Student: The target is a GNAT superfamily N-acetyltransferase from Bacillales: MQSTFTLRTASASDKERLATLRMKVMAPDFERHGLESERVQEYFNKKFDPSLTYIIESEDIFVGCISVKPEDNGHHIEHFYIKPEYQGKGFGSNVLKHIMDENYAKGEVLSLAVFKGSASKAFYEKYGFEVVDEESFVDWLRFTYK

The starting binder is: DRETRRAAAELERDLERAAPRDPHARFSLGKIRRALRLPDREARSAFRRTAFTAFYGLGIRSPGVDLLFNL

A model of the two together, with the target as the first chain:
């Protein structure tokens, strides 16, 4: 059976729970690149926008989150985290496919960043994302609607 | 947009100061310089991407970086 989910818009009260989840899920990437804890936490505190963030739930149980930010020619995905105990069950792929379908607009793009060395890069490439820019510790990926 | 370009120029100056001692700053300096020559629509996401790296990797926290990474 496929994993089912619902999305609800986040609120400010979700921020602390999501910050905790993020540190847990992203710890391998932060460590791999020697990124200081204060700096990575500051990024989330500055960038987190509950009005652009969905809470992923399954049968009213918290599973994770995804943020989708409008841009001039499409959307930018960030803060896509699945709780470890729900990983490998199809939630990530089902949510990503849903977001890709909901934001369809011919010629527009979905963009995101992955840290170099993250297994997430292969996941996004499987769904048609391609590297379009590189920085010293991240790859910038893009999917273009046809 | 004038405010966005002013912020990018500020980031360029911060990266210039860091570049002699930091290869990541030299890499980012090249990127922001190329972005400053792009039309506004193309430059915007390049500014944001460079600011992301400057903040995360280099610890640069100028007002220009704050504006740009919130684009």
């Amino acid at each position: 059976m496929q994993s089912t989910f619902t999305l609800r818009t986040a609120s400010a009260s979700d921020k602390e729970r999501l910050a905790t989840l993020r540190m847990k899920v992203m710890a391998p990437d932060f460590e791999r690149h020697g990124l200081e804890s204060e700096r990575v936490q500051e990024y989330f505190n500055k960038k987190f926008d509950p009005s652009l963030t969905y809470i992923i739930e399954s049968e009213d149980i918290f599973v994770g989150c995804i943020s989708v930010k409008p841009e001039d020619n499409g959307h930018h995905i960030e803060h896509f985290y699945i709780k470890p105990e729900y990983q490998g069950k199809g939630f990530g792929s089902n949510v990503l496919k849903h977001i890709m379908d909901e934001n369809y607009a011919k010629g527009e793009v979905l963009s995101l960043a992955v840290f170099k060395g993250s297994a997430s890069k292969a996941f996004y490439e499987k769904y048609g994302f391609e590297v379009v820019d590189e920085e010293s510790f991240v790859d910038w990926l893009r999917f273009t609607y046809k | 947009d004038r405010e966005t370009r002013r912020a990018a120029a500020e980031l360029e100056r911060d990266l210039e100061r860091a570049a002699p001692r930091d290869p990541h700053a030299r890499f980012s300096l090249g990127k922001i310089r190329r972005a400053l020559r792009l039309p506004d629509r193309e430059a915007r996401s390049a500014f944001r991407r460079t600011a992301f790296t400057a903040f995360y990797g280099l610890g640069i926290r100028s007002p220009g970086v704050d504006l740009l990474f919130n684009l």

Tutor: None of these binders has been made or tested, so all structures and binding effects are predictions.

Student: The binder's F55 rests against target R39, E42 and Y43. I need something at least as good as the starting design. Does F55Y clear that bar?

Tutor: Yes, it is predicted to match it. Y55 keeps only the Y43 contact, and the added hydroxyl brings no apparent benefit. The starting design remains the current lead.

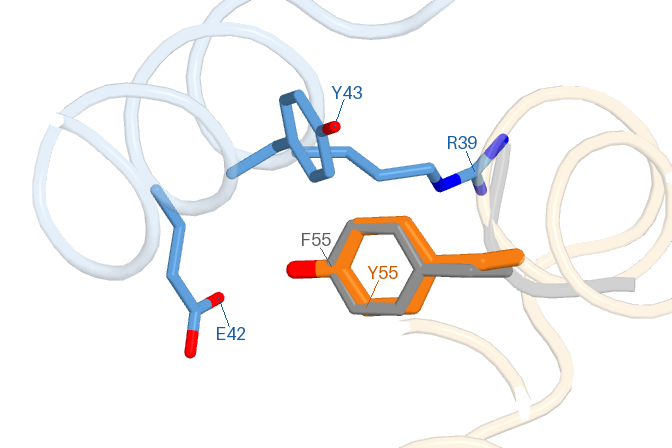
F55Y beside target R39, E42 and Y43, with the old side chain gray, the new one orange and target residues blue. Here and below, any dashes link polar atoms that lie close in one sampled model; a bond that most other predictions lack is treated as absent in the text.

Student: Binder L58, in a loop, grazes target R39, while F69 lies against target K46 and K47. How does L58P/F69I affect the bound state?

Tutor: It is predicted to be stabilised, making this the current lead. I69 keeps a backbone hydrogen bond to K47 and packs against target Y43 and K46. P58 makes no lasting contact but may stiffen the loop. Either mutation could be responsible.

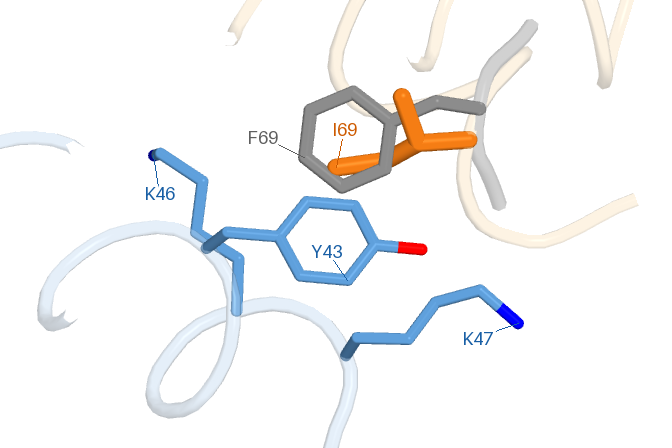
F69I with target Y43, K46 and K47.

Student: Binder F27 covers target E134, E135 and S136, R44 brushes target D72, and R48 forms a salt bridge with target E71. Does F27W/R44A/R48L bind more tightly than the current lead?

Tutor: No, far less tightly by prediction, and no reliable complex emerges. Removing two positive charges near acidic target residues may hurt, as may the bulkier ring.

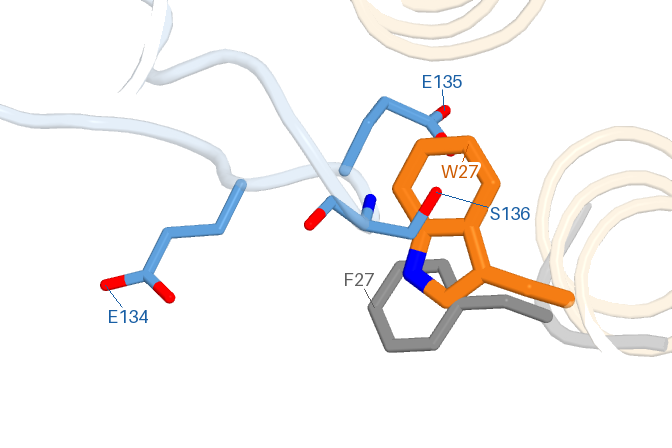
F27W near target E134, E135 and S136, overlaid on the earlier pose.

Student: Binder R49 pairs with target D133 and touches W140. Binder Y56 hydrogen-bonds to target R22 and sits among L35, V40, Y43, F115 and F137. Does F27Y/R49K/Y56A measure up to the current lead?

Tutor: Yes, it is predicted to match it, though the lead stays. Y27 still covers E135 and S136, K49 keeps both partners, and A56 touches only F137. A new hydrogen bond from binder T50 to E135 might offset the lost ring.

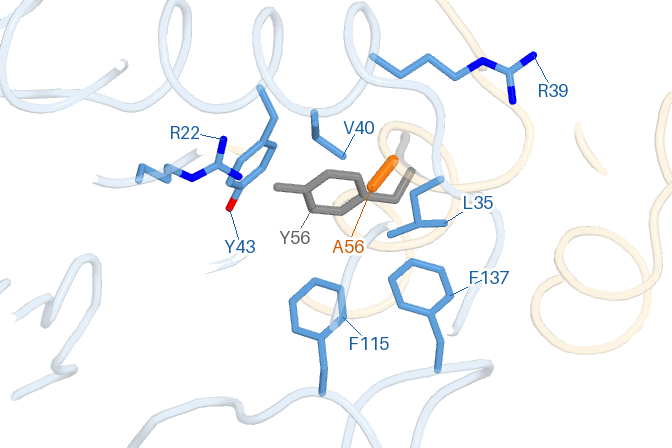
Y56A amid target R22, L35, R39, V40, Y43, F115 and F137.

Student: Binder K31 forms a salt bridge with target D133, and F55 lies along target R39, E42, Y43 and K46. What does K31Y/F55W do to the bound state?

Tutor: The predictions stabilise it, and this becomes the current lead. Y31 hydrogen-bonds to D133. W55 keeps all four neighbours and adds hydrogen bonding with R39, including its backbone. Tryptophan's broad ring and NH plausibly suit these long side chains, although Y31 may contribute.

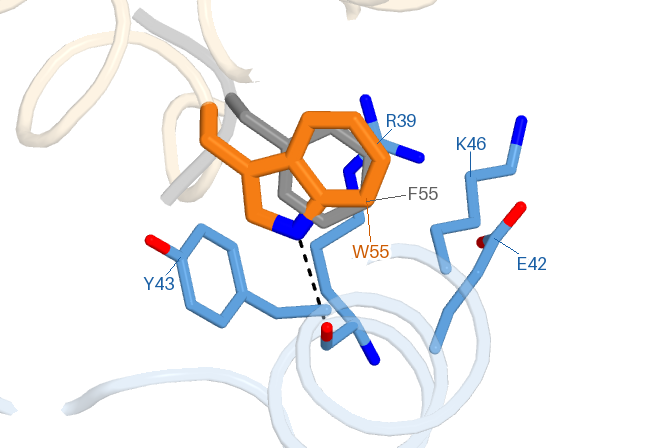
F55W against target R39, E42, Y43 and K46.

Student: Besides Y31's bond to target D133, binder T53 hydrogen-bonds to target E135, and I60's backbone to target R39. Is Y31K/T53D/I60M a tighter binder?

Tutor: No, it is predicted to be much weaker. K31 bridges to D133 and E135, but M60 loses the R39 contact. D53 bonds to target S136's backbone while placing a negative charge beside E135. Either of those last two mutations could be costly here.

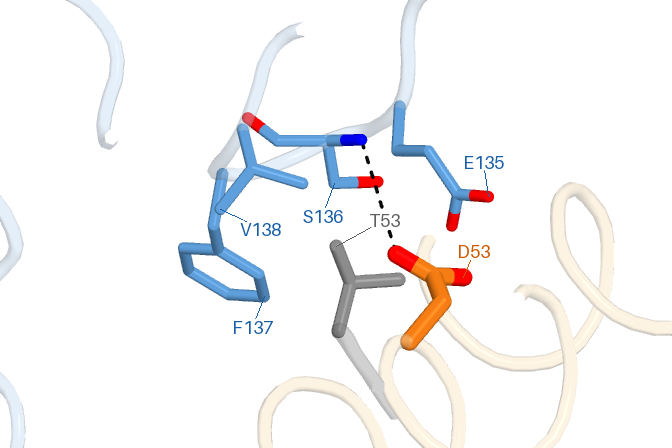
T53D beside target E135, S136, F137 and V138.

Student: Binder F52 nestles among target Y43, A113, F115, V138 and W140, while F27 and Y31 both touch target E135. Is F27Y/Y31G/F52S at least as good as the current lead?

Tutor: No, it falls far short in prediction, with no dependable binding arrangement. Y27 was tolerated earlier, so losing two rings together, or placing helix-weakening glycine at 31, seems the likelier cause.

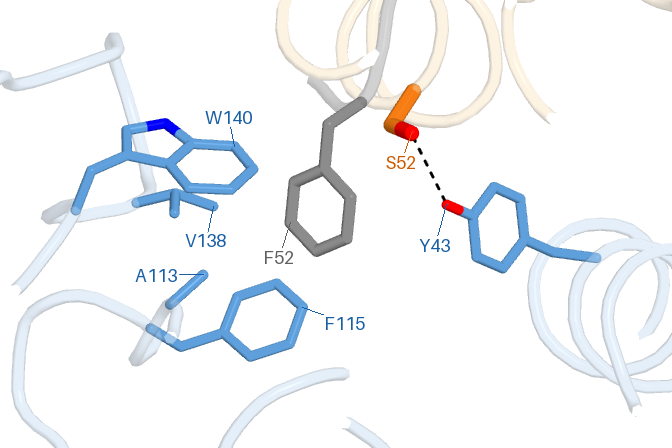
F52S with target Y43, A113, F115, V138 and W140.

Student: Binder S28 hydrogen-bonds to target E135, Y31 to D133, and I60 to R39. How would you characterise the impact of S28A/Y31K/I60F?

Tutor: The modelled bound state is destabilised. K31 again makes two salt bridges, but A28 cannot supply serine's hydrogen bond and F60 only skims R39. Those losses probably outweigh any gain.

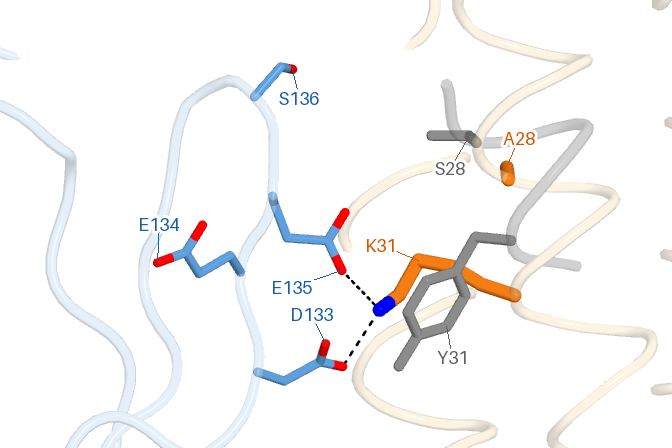
Y31K and S28A near target D133, E134, E135 and S136.

Student: Binder W55 bonds to target R39, and binder R61 leans on that same residue despite their like charges. Does W55Y/R61A bind more tightly?

Tutor: No, it is expected to bind far less tightly. Y55 retains packing on R39 and target Y43 but loses the hydrogen bonds, and A61 hardly reaches R39. Any relief from repulsion apparently cannot repay the lost contacts.

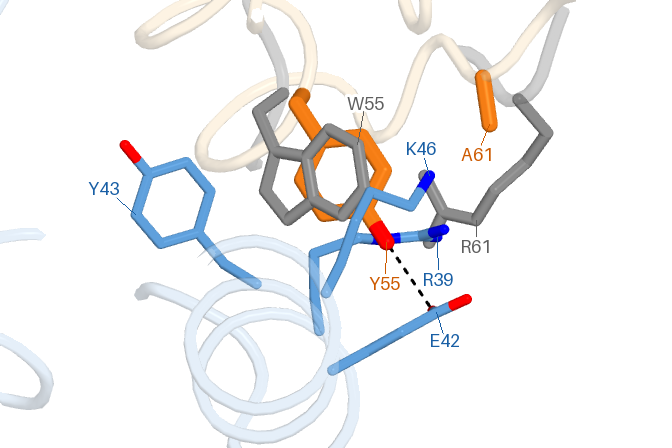
W55Y and R61A beside target R39, E42, Y43 and K46.

Student: Binder Y31 bonds to target D133, and T53 lies along the target's loop from E135 to V138. Does Y31R/T53Y reach the current lead's level?

Tutor: No, it is predicted to fall short. R31 forms a salt bridge with D133, but Y53 packs against the loop without threonine's hydrogen bond to E135. This spot may prefer a small polar group.

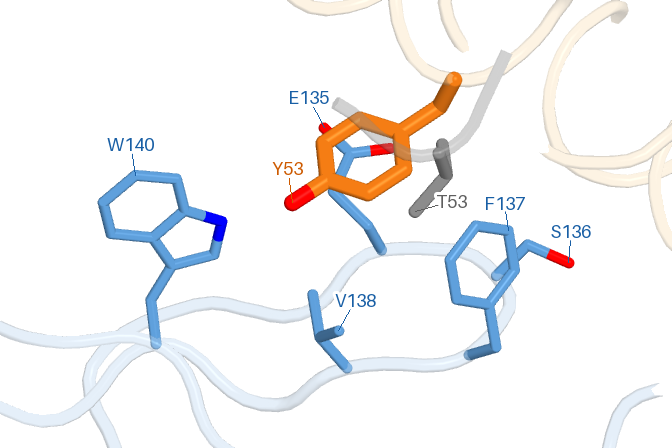
T53Y with target E135, S136, F137, V138 and W140.

Student: Again, binder Y31 meets target D133, F52 fills the hydrophobic patch around target V138, and T53 bonds to E135. What happens to the bound state with Y31K/F52S/T53D?

Tutor: It is stabilised in the predictions, giving a new current lead. K31 bridges to D133 and E135, and S52 hydrogen-bonds to target Y43. D53, though still near E135, bonds to the backbones of S136, F137 and V138. All three mutations appeared in poorer variants, so context matters. Perhaps shrinking residue 52 lets aspartate settle against the loop's backbone NH groups; keeping I60 may also help.

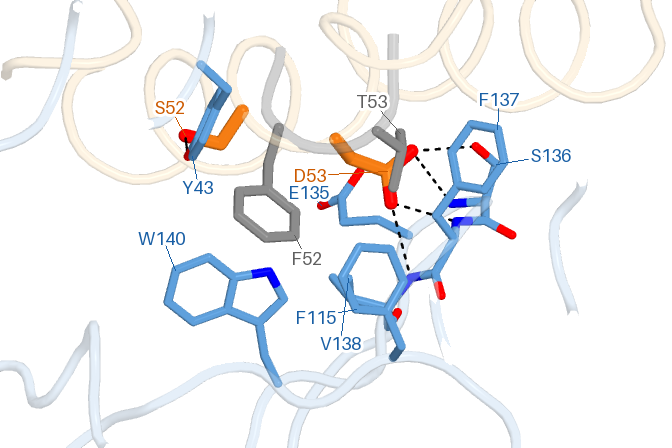
T53D and F52S among target Y43, F115, E135, S136, F137, V138 and W140.

Student: Binder R48 pairs with target E71, close to target K69, and R61 rests on target R39. Is binding tighter with R48K/R61A?

Tutor: No, it is computed to be far weaker, without a credible docked structure. Lysine preserves the charge, so arginine's reach and shape may matter, but R61A could equally be responsible.

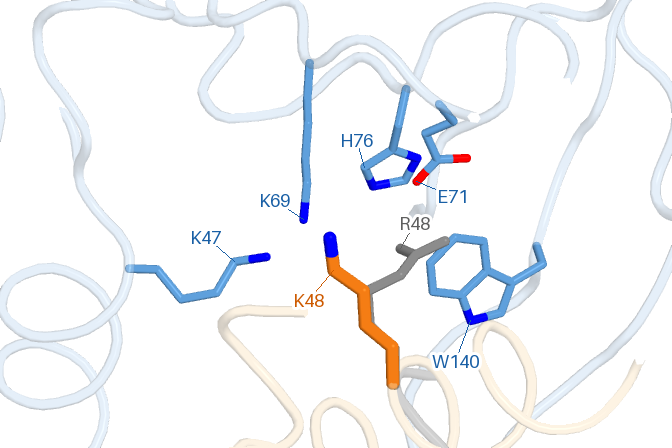
R48K near target K47, K69, E71, H76 and W140, overlaid on the earlier pose.

Student: At those same binder arginines, facing target E71 and R39, does R48Y/R61T hold its own against the current lead?

Tutor: No, it is predicted to fall well short, again with no trustworthy complex. Tyrosine cannot form the salt bridge and threonine has little reach, though their effects cannot be separated.

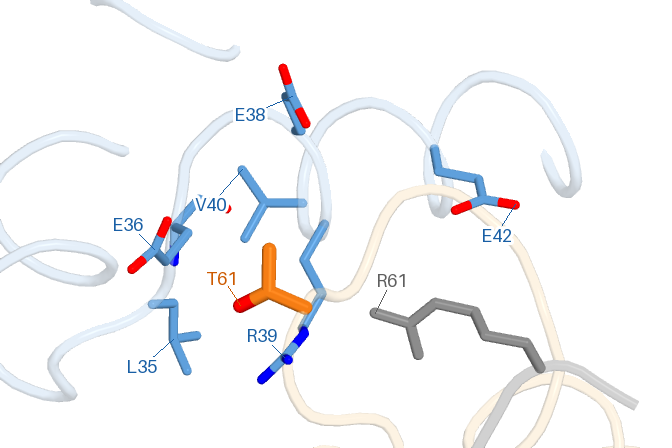
R61T near target L35, E36, E38, R39, V40 and E42, overlaid on the earlier pose.

Student: Binder F27 covers target E134 to S136, and the terminal L71 makes a backbone hydrogen bond to target K69. How does the bound state respond to F27Q/L71K?

Tutor: It is predicted to be strongly destabilised, and the binder's placement becomes uncertain. Glutamine gives up the flat aromatic surface, and lysine may bring unwelcome charge near target K69.

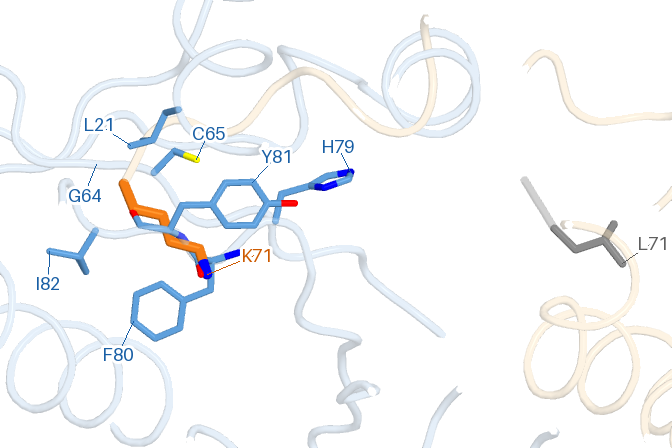
L71K overlaid on the earlier pose, with target L21, G64, C65, H79, F80, Y81 and I82.

Student: Binder P58 has no lasting contact with the target. Does P58W tighten binding?

Tutor: No, predicted binding is much weaker. W58 scarcely meets target R39, while binder D53 loses its bond to target V138 and I69 leaves target Y43. Proline may shape the loop so that residues on either side sit well.

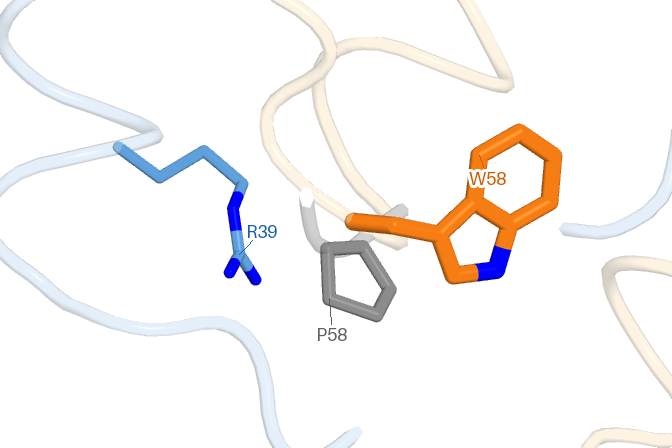
P58W near target R39.

Student: Binder G30, S45 and V65 are all helical, and none consistently touches the target. Does G30E/S45R/V65F clear the bar?

Tutor: Yes, it is predicted to surpass the current lead and replaces it. Only F65 reaches the target, grazing R39, so contacts do not explain the gain. Glutamate and arginine favor helices more than glycine and serine do, which might steady the fold.

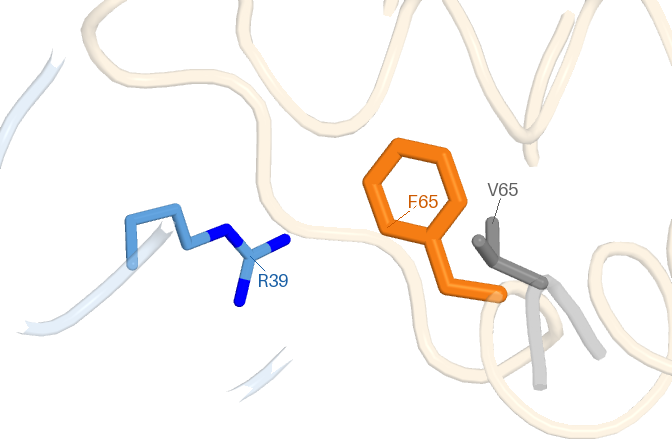
V65F near target R39.

Student: Binder F27 still covers target E134 to S136, while I60 now just brushes target R39. What is the effect of F27L/I60V on the bound state?

Tutor: The modelled complex is greatly destabilised. L27 touches only E135, and V60 remains marginal to the interface. The lost ring is a plausible cause, though every variant altering I60 has also fared poorly.

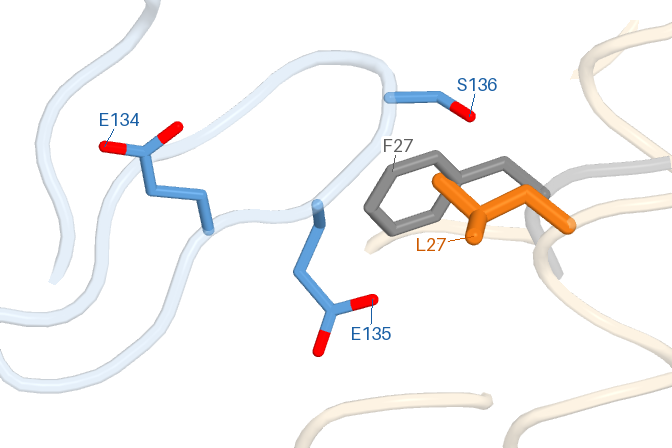
F27L beside target E134, E135 and S136.

Student: Binder R48 still pairs with target E71. Does R48M alone bind more tightly than the current lead?

Tutor: No, far less tightly in the predictions. M48 makes no stable contact, and the binder docks differently. This isolates position 48 and suggests that its salt bridge helps fix the binder's orientation.

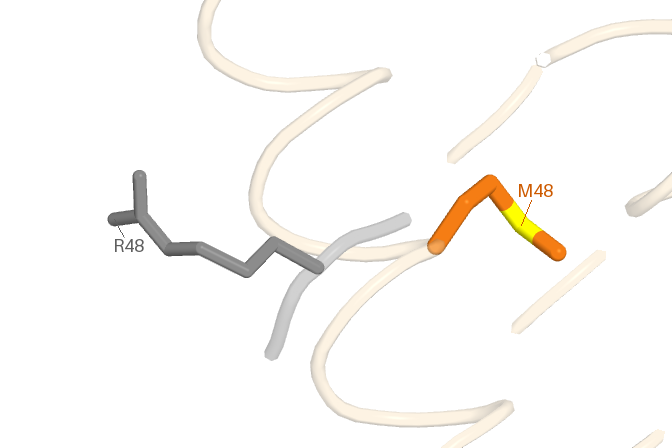
R48M with the old binder overlaid on the new pose and no target residue close enough to draw.

Student: Binder A18, in the first helix, has no regular target contact. Is A18H at least as good as the current lead?

Tutor: Yes, it is predicted to be better and is carried forward. H18 has no regular contact either. Binder R49 gains a hydrogen bond to target S111, but any link is indirect and the reason is unclear.

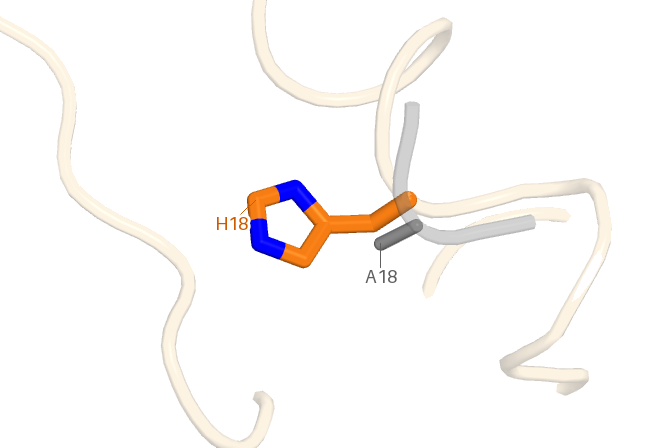
A18H, with no target residue close enough to draw.

Student: Which design is best overall?

Tutor: That last variant, predicted to bind far better than the start: DRETRRAAAELERDLERHAPRDPHARFSLEKIRRALRLPDREARRAFRRTASDAWYGPGIRSPGFDLLINL

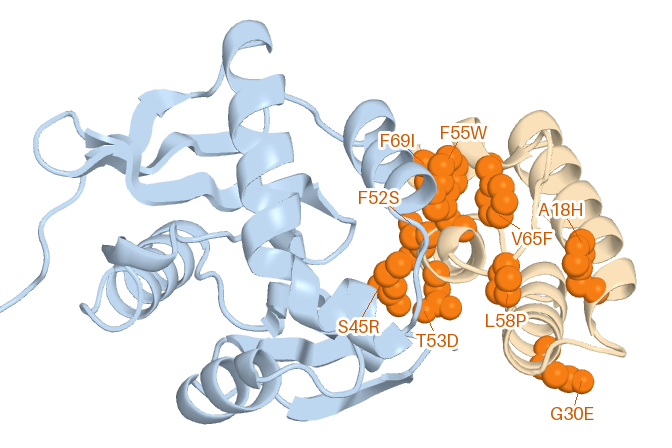
The final complex, with the target pale blue, the binder pale orange and side chains differing from the start as orange spheres.

Student: What does this target want from a binder?

Tutor: The predictions favor arginine at binder position 48 for target E71, and tryptophan at 55 along target R39, E42, Y43 and K46. At the target's acidic stretch and loop, D133 to V138, they favor an aromatic ring at 27 and the combination of K31, small polar S52 and backbone-binding D53, whose members fared poorly in other combinations. Binder Y56 packs extensively, although one variant tolerated its loss.

They also favor keeping P58, I60 and R61 in the binder's loop, and I69 against target Y43 and K47. Avoid replacing R48, putting bulk at 58, or removing the ring at 27. Beyond R48 and P58, most of these preferences rest on mutations made together, and the gains at 18, 30, 45 and 65 suggest that positions away from the main contacts matter too.